The target is a universal stress protein from an Anaerolineae bacterium.

Target sequence: MFGHKILLATDLTDTSRAAESTAFALAKRLQVKLVMLHVILERASFGMATTLPELNDPAELTRQLQALGQSEAPEAERLILSGSPAETIVNVAKSESVDLIVVGTEGRKGIARAVLGSIAEAVVRDAPCPVMVVKSDVDG

Starting binder sequence: QNFDFENDDLDLDDYEDILKKLEKEVDELDDDDEERRARIRFLIKVLREVLEASKNGFMSFPPAEKDPEKTIIQIIKTIIRALLKLIREARSQ

All structures and binding effects described here are predicted by computation, not measured.

## Trial 1: position 39

The mutation is R to F at position 39, in the binder's second helix, where arginine grazes the target's V98, C129 and P130. The variant's predicted interaction loses strength against the baseline, the best design so far, which is still the starting sequence. No reliable binding pose emerges, so the cause is unclear, and R39 stays.

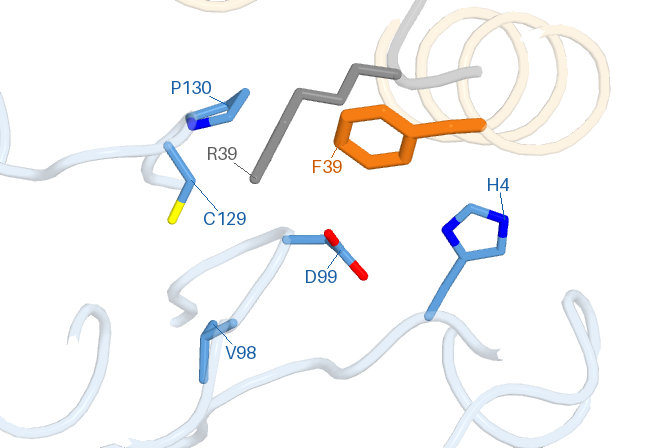
R to F at position 39 near the target's D99, C129 and P130, with the old side chain gray, the new one orange and target residues blue. In every panel, a dashed line is a polar contact in that particular model; only those that persist from model to model count as bonds in the text.

## Trial 2: position 46

V to L at position 46 lengthens a second-helix side chain that rests against the target's L26. Predicted affinity stands below that of the baseline, and valine stays. The variant has no dependable pose. Both residues are hydrophobic, so the difficulty may be leucine's size or shape.

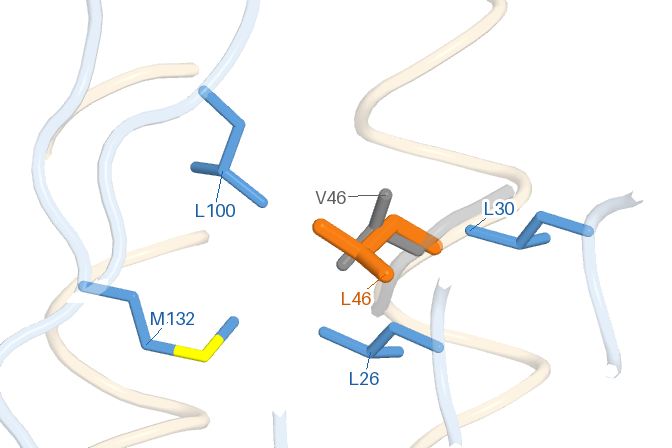
V to L at position 46, overlaid on the earlier pose, with the target's L26, L30 and L100.

## Trial 3: position 78

In the binder's third helix, T to L at position 78 replaces a small polar residue lying against the target's M132. Against the baseline, the mutation likely loses on binding and is dropped. Its placement is uncertain, but leucine, branching farther from the backbone than threonine, may fit poorly here.

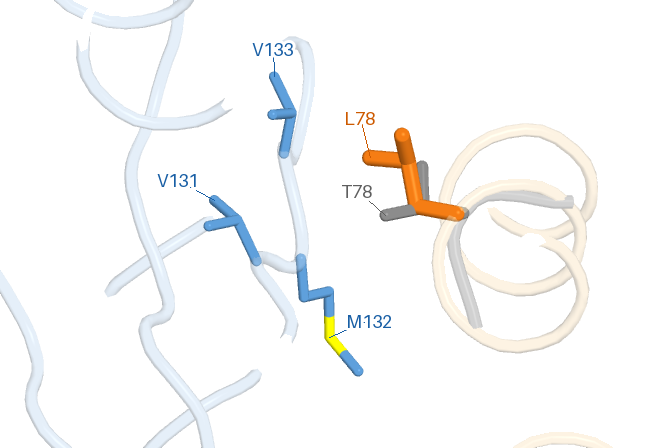
T to L at position 78, overlaid on the earlier pose, with the target's V131, M132 and V133.

## Trial 4: position 70

K to M at position 70 removes a charge from a third-helix residue with no lasting target contact. The modelled interaction keeps roughly the strength of the baseline, which is retained. Methionine also stays clear of the target, probably explaining the tie, although the binder's I75 loses contact with the target's V134.

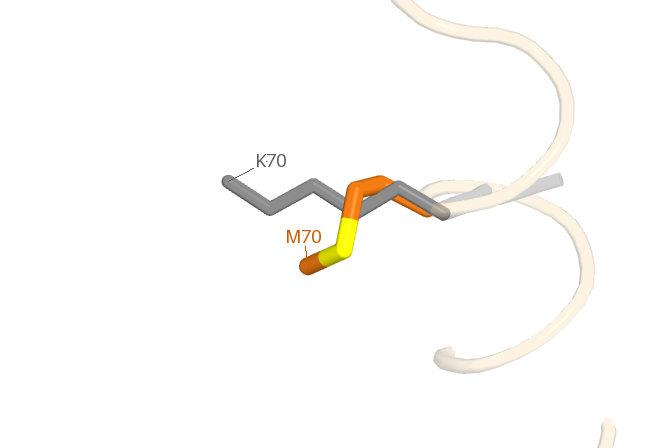
K to M at position 70, with the old binder overlaid on the new pose and no target residue close enough to draw.

## Trial 5: position 42

F to S at position 42 replaces a second-helix ring nestled among the target's H4, L30, D99 and L100. Expected affinity falls below that of the baseline, so F42 stays. No trustworthy pose is found. Small, polar serine presumably leaves bare the surface that the ring covers.

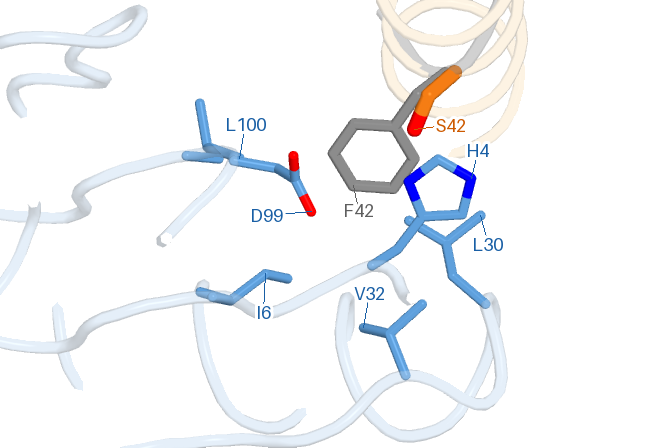
F to S at position 42, overlaid on the earlier pose, with the target's H4, L30, D99 and L100.

## Trial 6: position 38

A to R at position 38 changes a second-helix residue that only brushes the target's H4. Against the baseline, the mutation likely wins on binding, and it is carried forward. Arginine lies along H4, hydrogen-bonds to the backbone of the target's G3 and forms a salt bridge with its D99. Reach and positive charge probably account for the gain, even though the binder's acidic E35 now sits near D99.

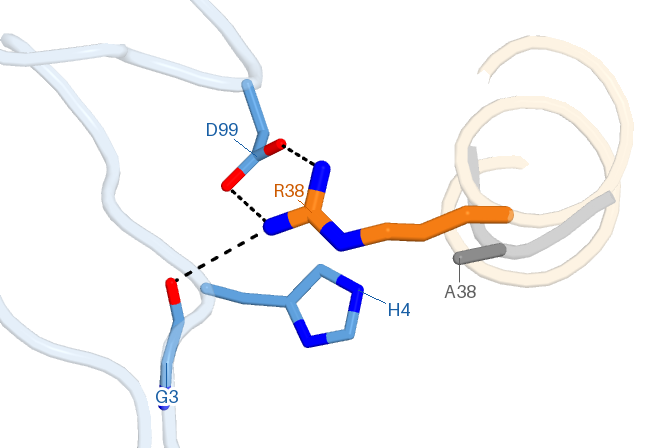
A to R at position 38, with the target's G3, H4 and D99.

## Trial 7: position 71

T to V at position 71 swaps a hydroxyl for a methyl group in the third helix, where threonine lightly touches the target's V134 and K135. The computed interaction is weaker than the baseline's, and T71 stays. The variant cannot be placed with confidence. Since the two residues are similar in shape, the hydroxyl may matter, though the contacts do not show how.

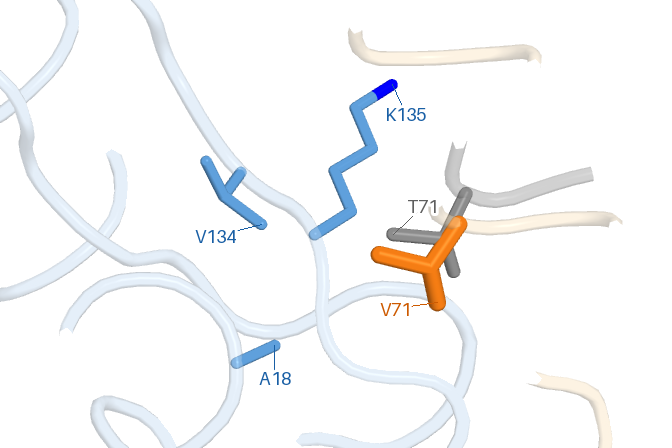
T to V at position 71, with the target's A18, V134 and K135.

## Trial 8: position 43

L to D at position 43 puts an acid in place of a second-helix leucine that presses against the target's P130. Predicted affinity stands far below that of the baseline, so the mutation is discarded. No reliable pose remains. Hiding a polar group against proline's nonpolar ring is probably costly.

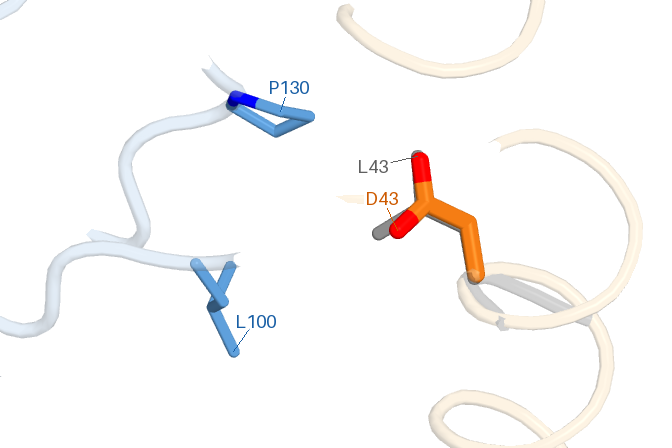
L to D at position 43, overlaid on the earlier pose, with the target's L100 and P130.

## Trial 9: position 43

L to Q at position 43 replaces the same leucine, against the target's P130, with a neutral amide. This variant is predicted to lose to the baseline by a wide margin, and L43 stays. The pose is again uncertain. Charge alone cannot explain both results, which suggests that the site needs a hydrophobic side chain.

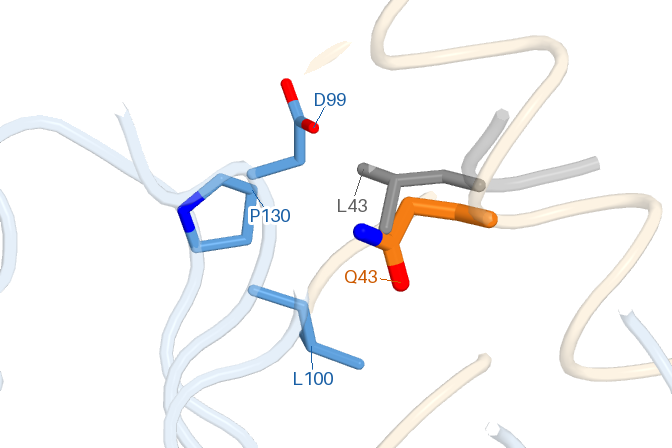
L to Q at position 43, with the target's D99, L100 and P130.

## Trial 10: position 60

S to D at position 60 alters the loop between the binder's second and third helices, where serine skims the target's S21. The predicted interaction gains strength, and the variant becomes the baseline. Aspartate itself makes no steady target contact. Elsewhere, the binder's K45 meets the target's L30 and its F61 meets the target's T22, while R38 loses its backbone hydrogen bond. The benefit may be indirect, through a resettling of the loop.

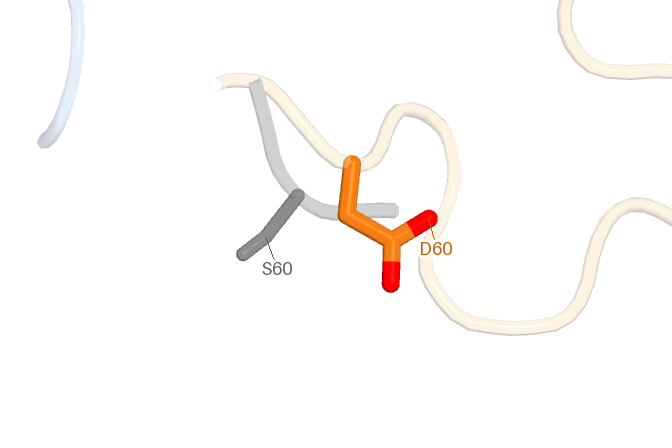
S to D at position 60, with the old binder overlaid on the new pose and no target residue close enough to draw.

## Trial 11: position 78

T to I at position 78 replaces a threonine that now only grazes the target's V131. Modelled affinity stands about level with that of the baseline, and T78 stays. Isoleucine leans on the target's M132, and the binder's E49 and D60 gain contacts with the target's R29, but K45 parts from L30. Isoleucine shares threonine's branching near the backbone, which may be why it is tolerated where leucine is not, though the baselines differ.

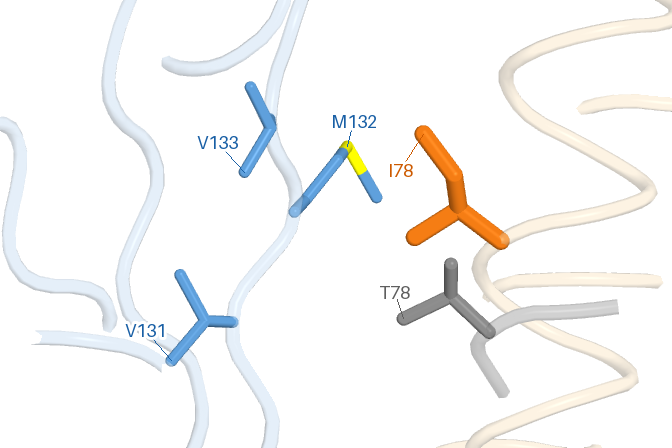
T to I at position 78, with the target's V131, M132 and V133.

## Trial 12: position 49

E to D at position 49 shortens a second-helix acid that forms a salt bridge with the target's R29 and touches its L30. Against the baseline, the mutation likely loses on binding and is set aside. Aspartate keeps the L30 contact but not the bridge, and the binder's P62 leaves the target's A18. The shorter side chain apparently cannot carry its charge far enough.

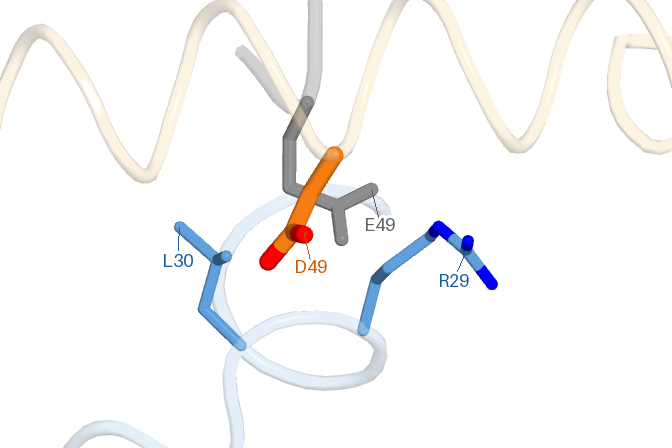
E to D at position 49, with the target's R29 and L30.

## Trial 13: position 35

E to K at position 35 reverses a negative charge in the second helix, close to the target's likewise negative D99. The computed interaction keeps about the same strength, leaving the baseline unchanged. Lysine finds no steady partner, while the binder's R39 gains contact with the target's P130 and K45 loses L30. The repulsion from E35 may cost little to begin with.

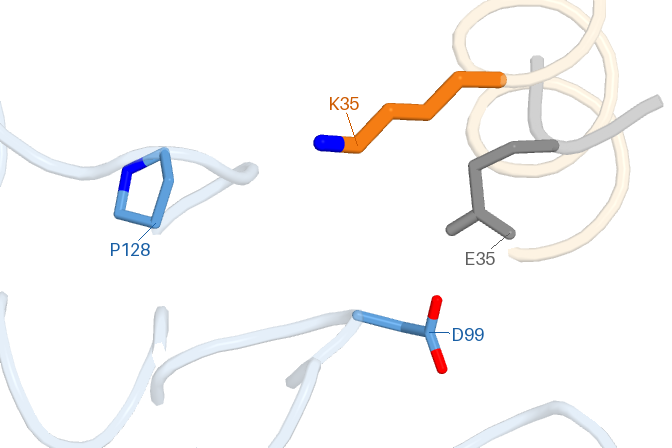
E to K at position 35, with the target's D99 and P128.

## Trial 14: position 39

R to F at position 39 is applied to a baseline carrying R38 and D60. Here R39 forms a salt bridge with the target's D99, hydrogen-bonds to its P128 backbone and touches its C129. Predicted affinity stands above that of the baseline, and the mutation is kept.

The ring lies against D99, C129 and P130. The binder's F42 also reaches the target's V32, E35 moves away from D99, and K45 loses L30. The contrast with trial 1 shows that context matters. Perhaps R38, by pairing with D99, frees position 39 for nonpolar contact, but its role is not separated from that of D60.

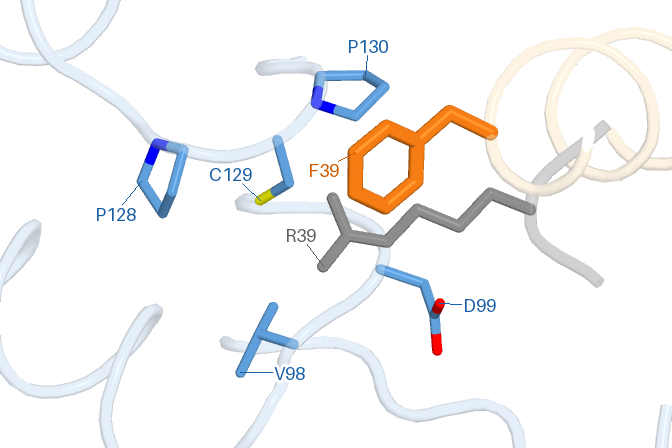
R to F at position 39, with the target's D99, P128, C129 and P130.

## Trial 15: position 75

I to A at position 75 trims a third-helix side chain resting on the target's M132 and V134. The variant is predicted to beat the baseline by a wide margin, and it is adopted.

Alanine still touches both residues. The binder's V46 now reaches the target's L100, and its E65 meets the target's S136 and hydrogen-bonds to the D137 backbone. The binder's F61 and T78 lose contact with the target's L26 and M132, respectively. Less bulk plausibly lets the binder settle more snugly against this strand.

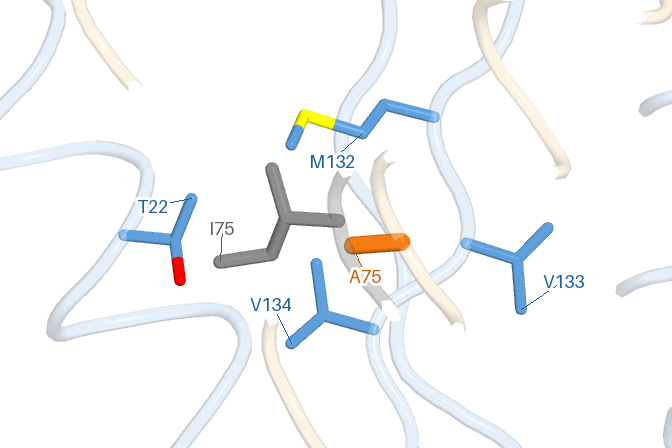
I to A at position 75, with the target's T22, M132, V133 and V134.

## Trial 16: position 53

A to K at position 53 replaces a second-helix alanine in slight contact with the target's R29. The modelled interaction loses a great deal of strength against the baseline, so A53 stays. No dependable pose emerges. A long, positive side chain could crowd or repel R29.

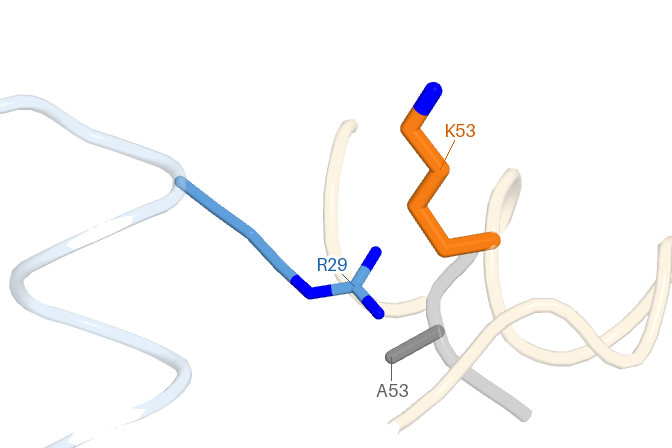
A to K at position 53, with the target's R29.

## Trial 17: position 45

K to R at position 45 preserves the charge of a second-helix residue that brushes the target's L30. Expected affinity stands about level with that of the baseline, and K45 stays. Arginine only skims the target's M1 and L30, so it probably adds little.

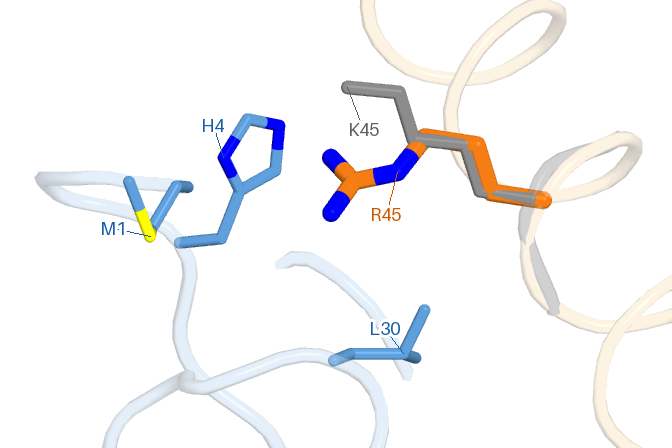
K to R at position 45, with the target's M1, H4 and L30.

## What the predictions favor

The best design comes from trial 15 and carries A to R at position 38, R to F at position 39, S to D at position 60 and I to A at position 75. It has a confidently modelled interface and is predicted to bind far better than the starting design.

Final binder sequence: QNFDFENDDLDLDDYEDILKKLEKEVDELDDDDEERRRFIRFLIKVLREVLEASKNGFMDFPPAEKDPEKTIIQAIKTIIRALLKLIREARSQ

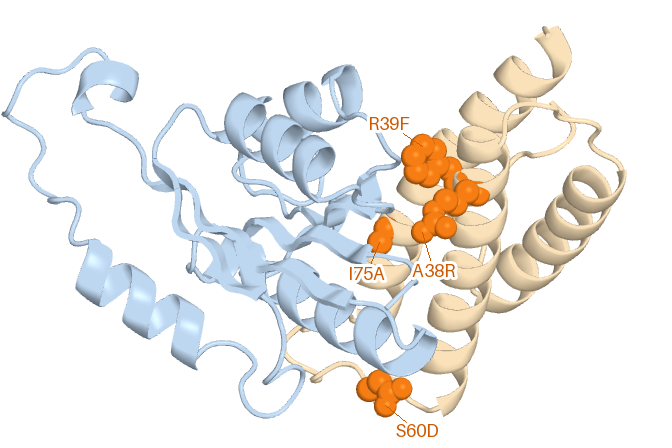
The final complex, with the target pale blue, the binder pale orange and side chains that differ from the start as orange spheres.

The predictions favor a hydrophobic core on the binder's second helix. F42 covers the target's H4, I6, L30, V32 and L100, L43 meets P130, and the compact V46 fits against L26 and L100. F39 extends this surface over C129 and P130, but helps only in the design carrying R38 and D60.

Around the core, they favor complementary charges with enough reach: arginine at position 38 for the target's D99, and glutamate at position 49 for its R29. The binder's loop contributes D60, which also pairs with R29 in the final model, while F61, P62 and E65 line the target's helix and E65 bonds to its D137 backbone.

Against the target's strand from M132 to V134, the predictions favor a small residue at position 75, with T78 hydrogen-bonding to the V133 backbone and I79 touching M132. The substitutions tried at positions 35, 45 and 70 make little predicted difference. Those to avoid are polar residues at 42 or 43, leucine at 46 or 78, a shorter acid at 49, valine at 71 and lysine at 53, beside the target's R29.